# Side-chain changes in a minibinder against a DUF3572 domain-containing protein

The target is a DUF3572 domain-containing protein from Erythrobacteraceae.

Target sequence: MALSWLLQDQRLADRFLGLTGLSPDSLREGIGTREVQSAVLEFLAGNEGDMVAAADALGLTPERIVKARDALSGRRYEV

Starting binder: SHMLRIIEKIAAGFEKMVKRMIKKLKKKKKDGDASDNDKKKLKKLKGLLKEVKKHRKSIPSMTPAEALAELLNLQFDYLEIASN

Predicted complex (target, then binder):
Amino acid sequence: MALSWLLQDQRLADRFLGLTGLSPDSLREGIGTREVQSAVLEFLAGNEGDMVAAADALGLTPERIVKARDALSGRRYEV
Amino acid sequence: SHMLRIIEKIAAGFEKMVKRMIKKLKKKKKDGDASDNDKKKLKKLKGLLKEVKKHRKSIPSMTPAEALAELLNLQFDYLEIASN
Repeated sequence: MALSWLLQDQRLADRFLGLTGLSPDSLREGIGTREVQSAVLEFLAGNEGDMVAAADALGLTPERIVKARDALSGRRYEV
Repeated sequence: SHMLRIIEKIAAGFEKMVKRMIKKLKKKKKDGDASDNDKKKLKKLKGLLKEVKKHRKSIPSMTPAEALAELLNLQFDYLEIASN
């Protein structure tokens, strides 16, 4: 749901695609992958205001967004 | 459900975003600054807006997974149109 939330705002969508270098095709192909999900969460965690806004809109806490980022980005990689 | 409420709210925001892009392109066309590609985008975006409105009406009768999947599909269609 976080991806859909950021894609409904033109400024956030433009910045997300610009920073990640993802094309619309790459994003469609990779939806549901760890790589895309991690990219979304890293983007949100990189701006506290955006992270707080996303948490509020999604009915989450900022802490849960950070925990989801850490779970996807390789804190579990030692297994 | 709570999840469907969130999804509908995101869809409403997406609809507004599509409307703003349509308005921007209509202004560009009115001012004589619209390329042929801009005119193509405008036509495609008007069709997409109709699909977004249709989806929003259907959300209450969908599962959260179905509602989100279709919303993302429409959002990807928007991105493809905007990047052309």

All structures and binding effects described here are computed, and however reasonable they look, none has been measured.

## 1. L71A + E80D

Computed binding goes down with L71A + E80D. In the parent, binder Leu71 only grazes target Ser4, while binder Glu80 forms a salt bridge with target Arg28 beside the like-charged Asp25. A shorter acid might reach the arginine less easily, but the variant has no reliable placement to confirm this. Both changes are dropped.

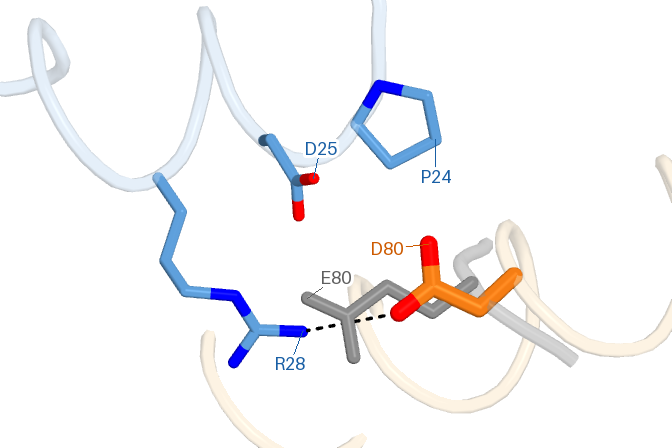
E80D beside target Pro24, Asp25 and Arg28, with the old side chain gray, the new one orange and target residues blue. Dashes in these pictures mark polar contacts in a single prediction; the description keeps to bonds found in a majority of the models.

## 2. M3Q + S58A + F76I

M3Q + S58A + F76I makes the modelled interaction much stronger. On the binder's third helix, Ile76 keeps the phenylalanine's contacts with target Leu27, Arg28 and Ile31 and adds Pro24, which binder Glu80 now also touches. Binder Gln3 rests against target Met1 as the methionine did, and position 58 has no lasting target contact. A compact branched side chain may fit this patch better than a ring, though this trial alone cannot assign credit. All three changes enter the parent.

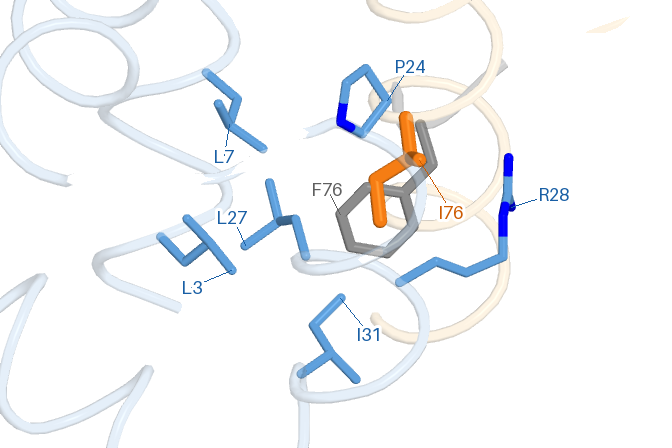
F76I among target Leu3, Leu7, Pro24, Leu27, Arg28 and Ile31.

## 3. I7Y + F14Y + Q75F

With I7Y + F14Y + Q75F, computed binding falls sharply. The parent's Ile7 and Phe14 lie against target Met1 and Gln8, respectively, and its Gln75 hydrogen-bonds to both backbone and side chain of target Ser4. Phenylalanine cannot make those bonds, which is one possible cause, but the variant's position on the target is uncertain. The parent stays.

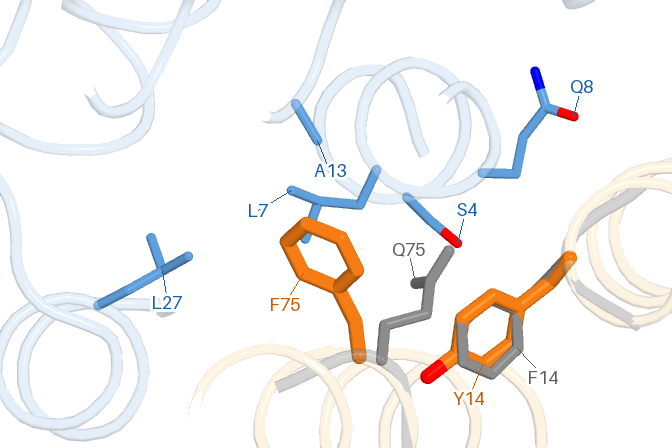
Q75F and F14Y, laid onto the parent's pose, near target Ser4, Leu7 and Gln8.

## 4. F14Q + N73W + Y78Q

The modelled interaction gets much weaker with F14Q + N73W + Y78Q. In the parent, Phe14 covers target Gln8, while Asn73 and Tyr78 hydrogen-bond to target Arg28 and Gln10, respectively. Removing two rings and adding a bulky one elsewhere could disturb all three contacts, although no dependable complex emerges to show how. None of the changes is kept.

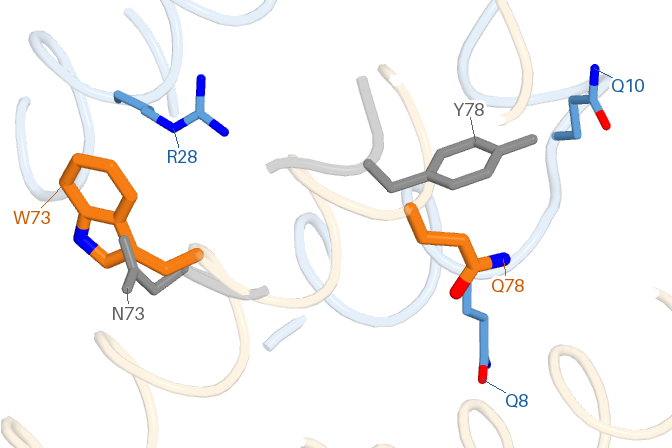
N73W and Y78Q with target Gln8, Gln10 and Arg28.

## 5. L68A + E80S

L68A + E80S raises computed binding, even though contacts are lost. Binder Leu68 leans on target Met1, whereas Ala68 only skims Met1 and Ser4, and binder Gln3 loses its Met1 contact. Binder Ser80 gives up the salt bridge to target Arg28 and most contact with Pro24, but also removes a negative charge near target Asp25. Relief of that repulsion may outweigh the losses, though neither change is tested alone. Both are carried forward.

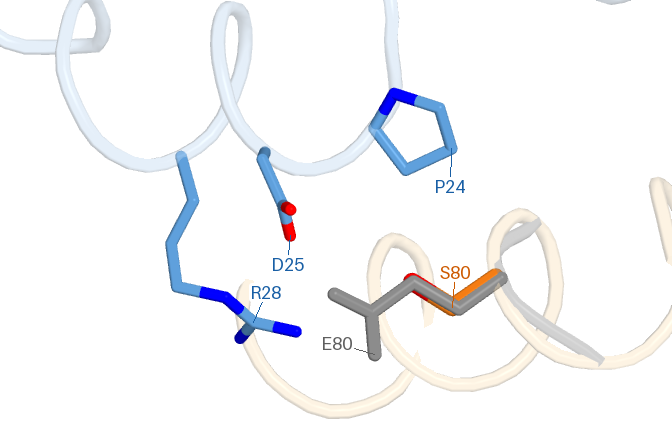
E80S near target Pro24, Asp25 and Arg28.

## 6. G13W

G13W weakens the modelled interaction. On the binder's first helix, Gly13 scarcely reaches target Gln8, while tryptophan lies against target Trp5, Gln8 and Ala57. The added contacts do not explain the decline, and they show that touching more of the target need not help. Glycine stays.

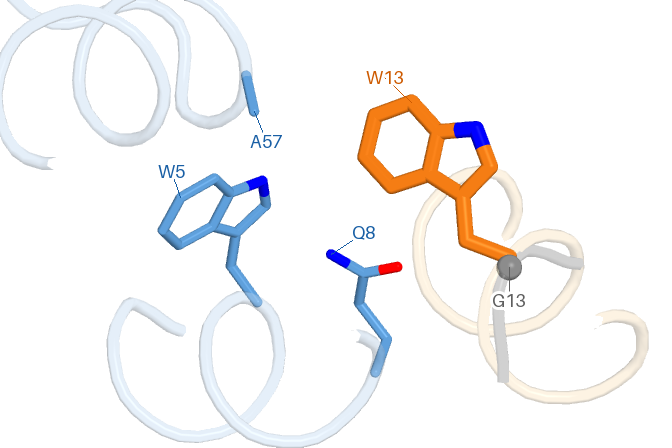
G13W with target Trp5, Gln8 and Ala57.

## 7. L4K + G47K + I76F

Computed binding drops with L4K + G47K + I76F. Binder positions 4 and 47 make no persistent target contact before or after, and restoring Phe76 loses the contact with target Pro24. This agrees with trial 2 in suggesting that isoleucine fits better, although the lysines could act indirectly. The parent is retained.

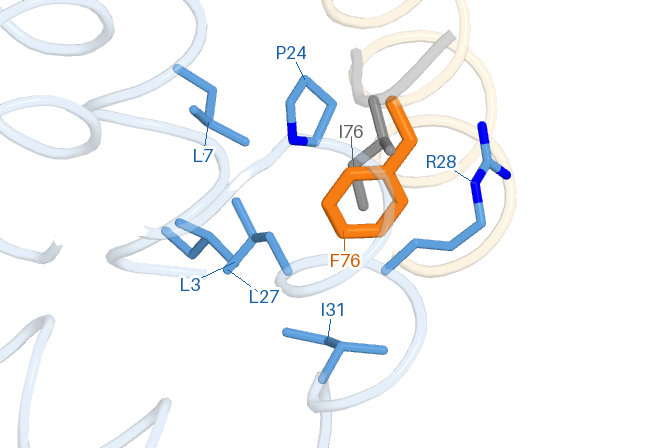
I76F near target Pro24, Leu27, Arg28 and Ile31.

## 8. G47A

G47A leaves computed binding about the same. The site is on the binder's second helix, and neither residue engages the target. Alanine generally favors helices more than glycine does, but no benefit shows here, and the change is not adopted.

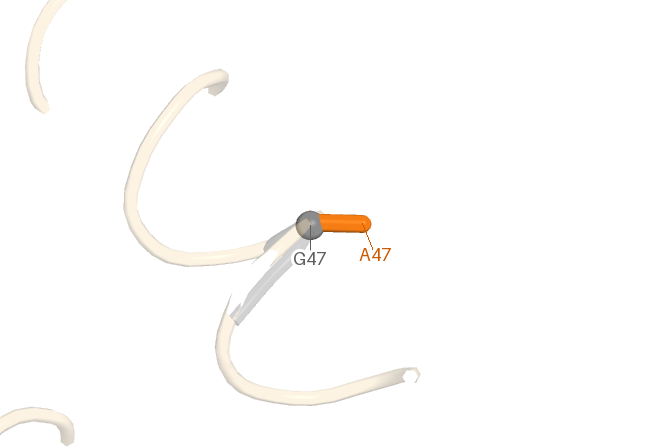
G47A, with no target residue near enough to be drawn.

## 9. Q75N + L79M

Q75N + L79M greatly weakens the modelled interaction. Binder Asn75 keeps a hydrogen bond to the side chain of target Ser4 but loses the one to its backbone, plausibly because it is one carbon shorter. Binder Met79 retains leucine's contacts with target Leu7, Leu17 and Pro24 and adds Ala13, while binder Leu71 settles against Ser4. The lost bond or methionine's greater flexibility could be responsible. Both changes are discarded.

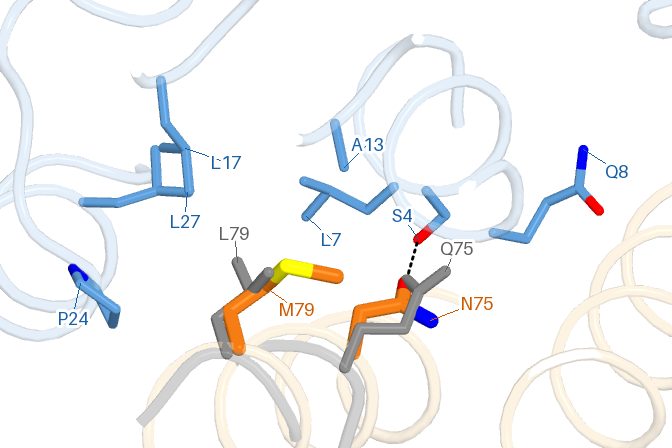
L79M and Q75N with target Ser4, Leu7, Ala13, Leu17 and Pro24.

## 10. N73M + L79I

After N73M + L79I, computed binding goes down. Binder Met73 loses asparagine's hydrogen bond to target Arg28 and only brushes Arg28 and Ile31. Binder Ile79 touches the same target residues as leucine, and Ser80 gains contact with target Pro24. The missing bond is a candidate cause, as is the altered branching at position 79. The parent stands.

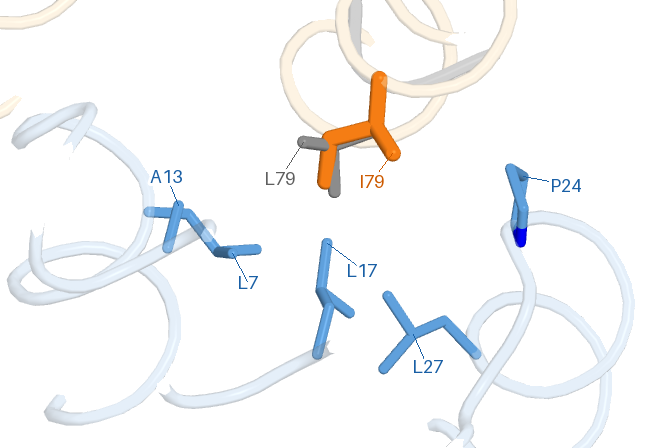
L79I among target Leu7, Ala13, Leu17, Pro24 and Leu27.

## 11. K28M

The modelled interaction is essentially unchanged by K28M. Neither side chain at this site on the binder's first helix holds a contact with the target, which probably explains why the charge matters little. Lys28 remains.

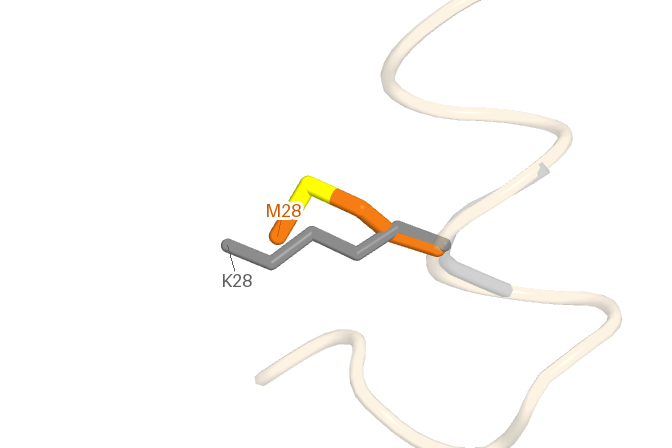
K28M, with no target residue within drawing range.

## 12. A68D

Computed binding goes up with A68D. Where alanine hardly reaches the target, binder Asp68 sits against target Met1 and hydrogen-bonds to its backbone and to Ser4. Binder Gln3 regains contact with Met1 and Leu71 meets Ser4, while Gln75 loses its bond to the Ser4 side chain but keeps the backbone one. The gain belongs to this single change, probably because a short carboxylate suits the hydrogen-bond donors at the start of the target's first helix. Asp68 joins the parent.

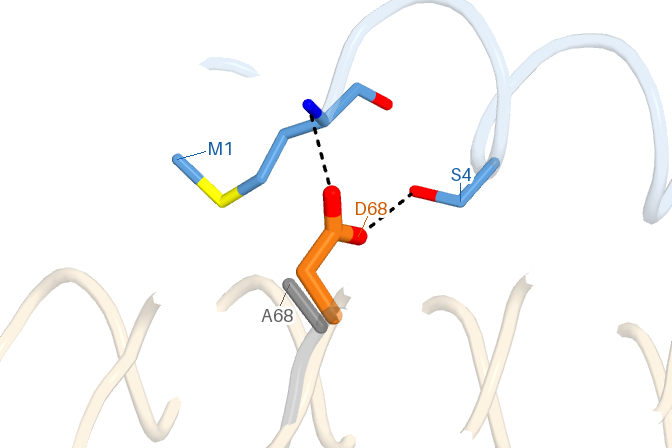
A68D beside target Met1 and Ser4.

## 13. D68F

D68F sends computed binding steeply down. Binder Phe68 touches target Met1 and Ser4 but forms neither hydrogen bond. Binder Gln75 recovers its bond to the Ser4 side chain, and Leu71 loses contact with that serine. Together with trial 12, this suggests that the site rewards hydrogen bonding over nonpolar bulk. Asp68 is kept.

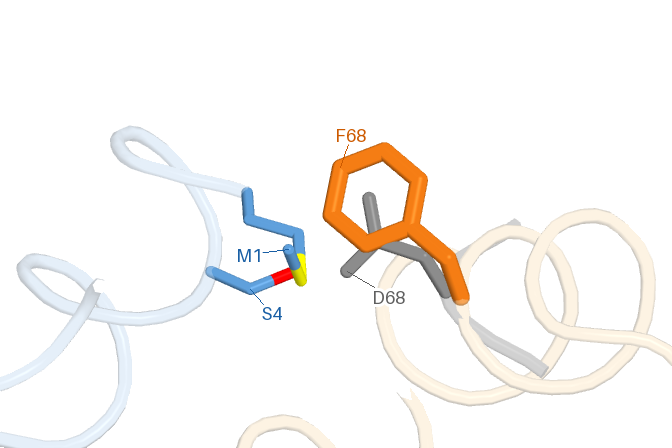
D68F beside target Met1 and Ser4.

## 14. L72Y + D77N + L79Y

The modelled interaction becomes far weaker with L72Y + D77N + L79Y. Binder Tyr72 and Tyr79 add hydrogen bonds to the target backbone at Met1 and Leu7, respectively. However, position 79 loses target Leu17 and Pro24 while gaining Ala13, and binder Ile76 loses target Ile31. Binder Asn77 reduces the salt bridge with target Arg28 to a hydrogen bond. The new bonds apparently cannot offset disrupted nonpolar contacts and a lost charge pair, and the parent is unchanged.

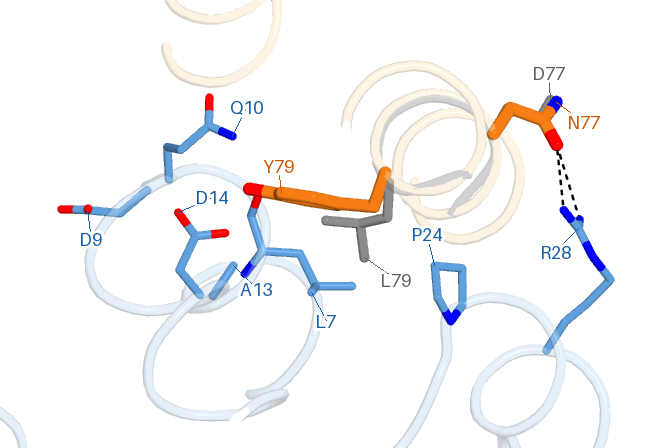
L79Y and D77N with target Leu7, Ala13, Pro24 and Arg28.

## 15. M17Y + L72H

M17Y + L72H lowers computed binding by a wide margin. The parent's Met17 spans target Gln8, Asp9 and Gln10, and its Leu72 nestles against target Leu3, Ser4 and Ile31. Polar histidine may suit that largely nonpolar site poorly, but the variant cannot be placed with confidence, and the tyrosine may also contribute. Neither change is retained.

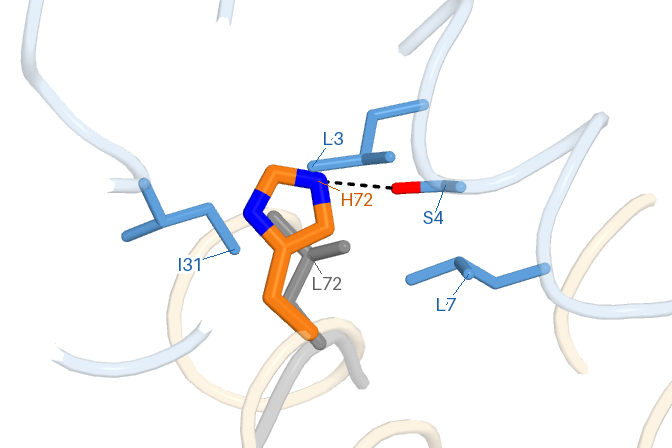
L72H among target Leu3, Ser4, Leu7 and Ile31.

## 16. I10T

With I10T, computed binding holds roughly steady. Binder Thr10 keeps isoleucine's contacts with target Ser4 and Gln8 but loses Trp5, suggesting that this last contact contributes little. The parent keeps Ile10.

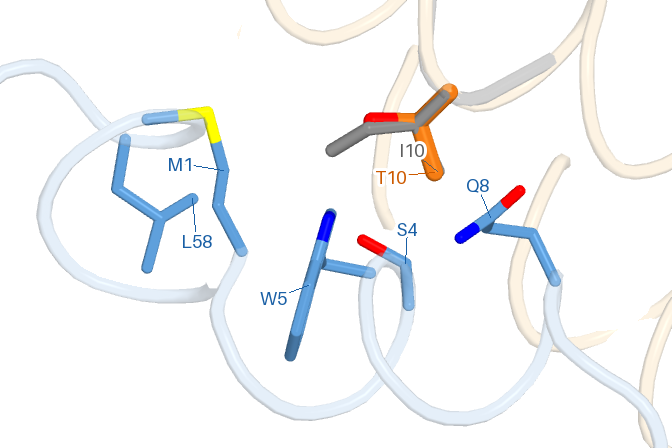
I10T near target Ser4, Trp5 and Gln8.

## 17. M21F + L72V

M21F + L72V makes little difference to the modelled interaction. Binder position 21 loses a marginal contact with target Gln10, and Val72 keeps target Ser4 and Ile31 while losing Leu3. A smaller aliphatic residue thus appears tolerable at position 72, unless the two changes offset each other. Neither is carried forward.

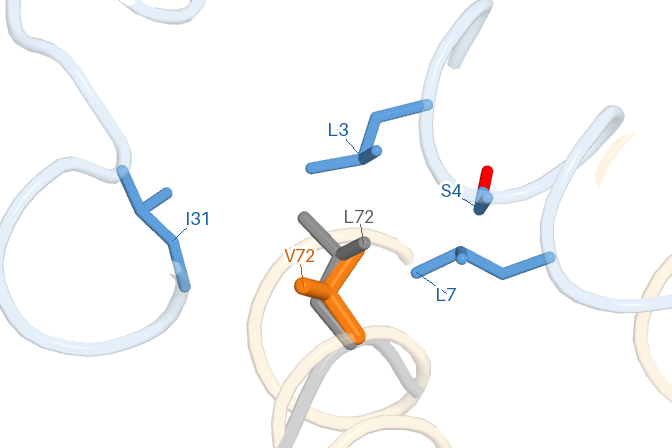
L72V among target Leu3, Ser4, Leu7 and Ile31.

## Final design and target preferences

The best design is the parent established in trial 12. It carries M3Q + S58A + L68D + F76I + E80S relative to the start, with much stronger predicted binding and a confidently modelled interface.

Final binder: SHQLRIIEKIAAGFEKMVKRMIKKLKKKKKDGDASDNDKKKLKKLKGLLKEVKKHRKAIPSMTPAEADAELLNLQIDYLSIASN

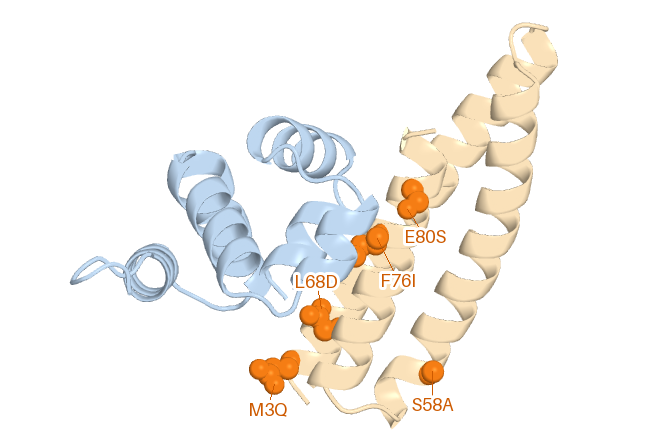
The whole final complex, with the target pale blue, the binder pale orange and side chains that differ from the start as orange spheres.

The predictions favor an interface carried by the binder's third helix, with first-helix residues Gln3, Ile6, Ile7, Ile10, Phe14 and Met17 lying along the target between Met1 and Gln10. The clearest preference is for aspartate at binder position 68, hydrogen-bonding to target Met1 and Ser4.

The other preferences are inferred from combined changes. Aliphatic side chains at binder positions 72 (leucine or valine), 76 (isoleucine) and 79 (leucine) suit the target patch formed by Leu3, Leu7, Leu17, Pro24, Leu27 and Ile31. Around it, the predictions favor keeping binder Gln75 for the backbone of target Ser4, Tyr78 for target Gln10, and Asn73 and Asp77 on the side facing target Arg28. A small neutral residue at binder position 80 appears preferable to an acid near target Asp25.

The predictions argue against phenylalanine at binder position 68 and tryptophan at 13 and, less directly, against aromatic rings at 72, 75, 76 and 79, even where they add contacts or hydrogen bonds.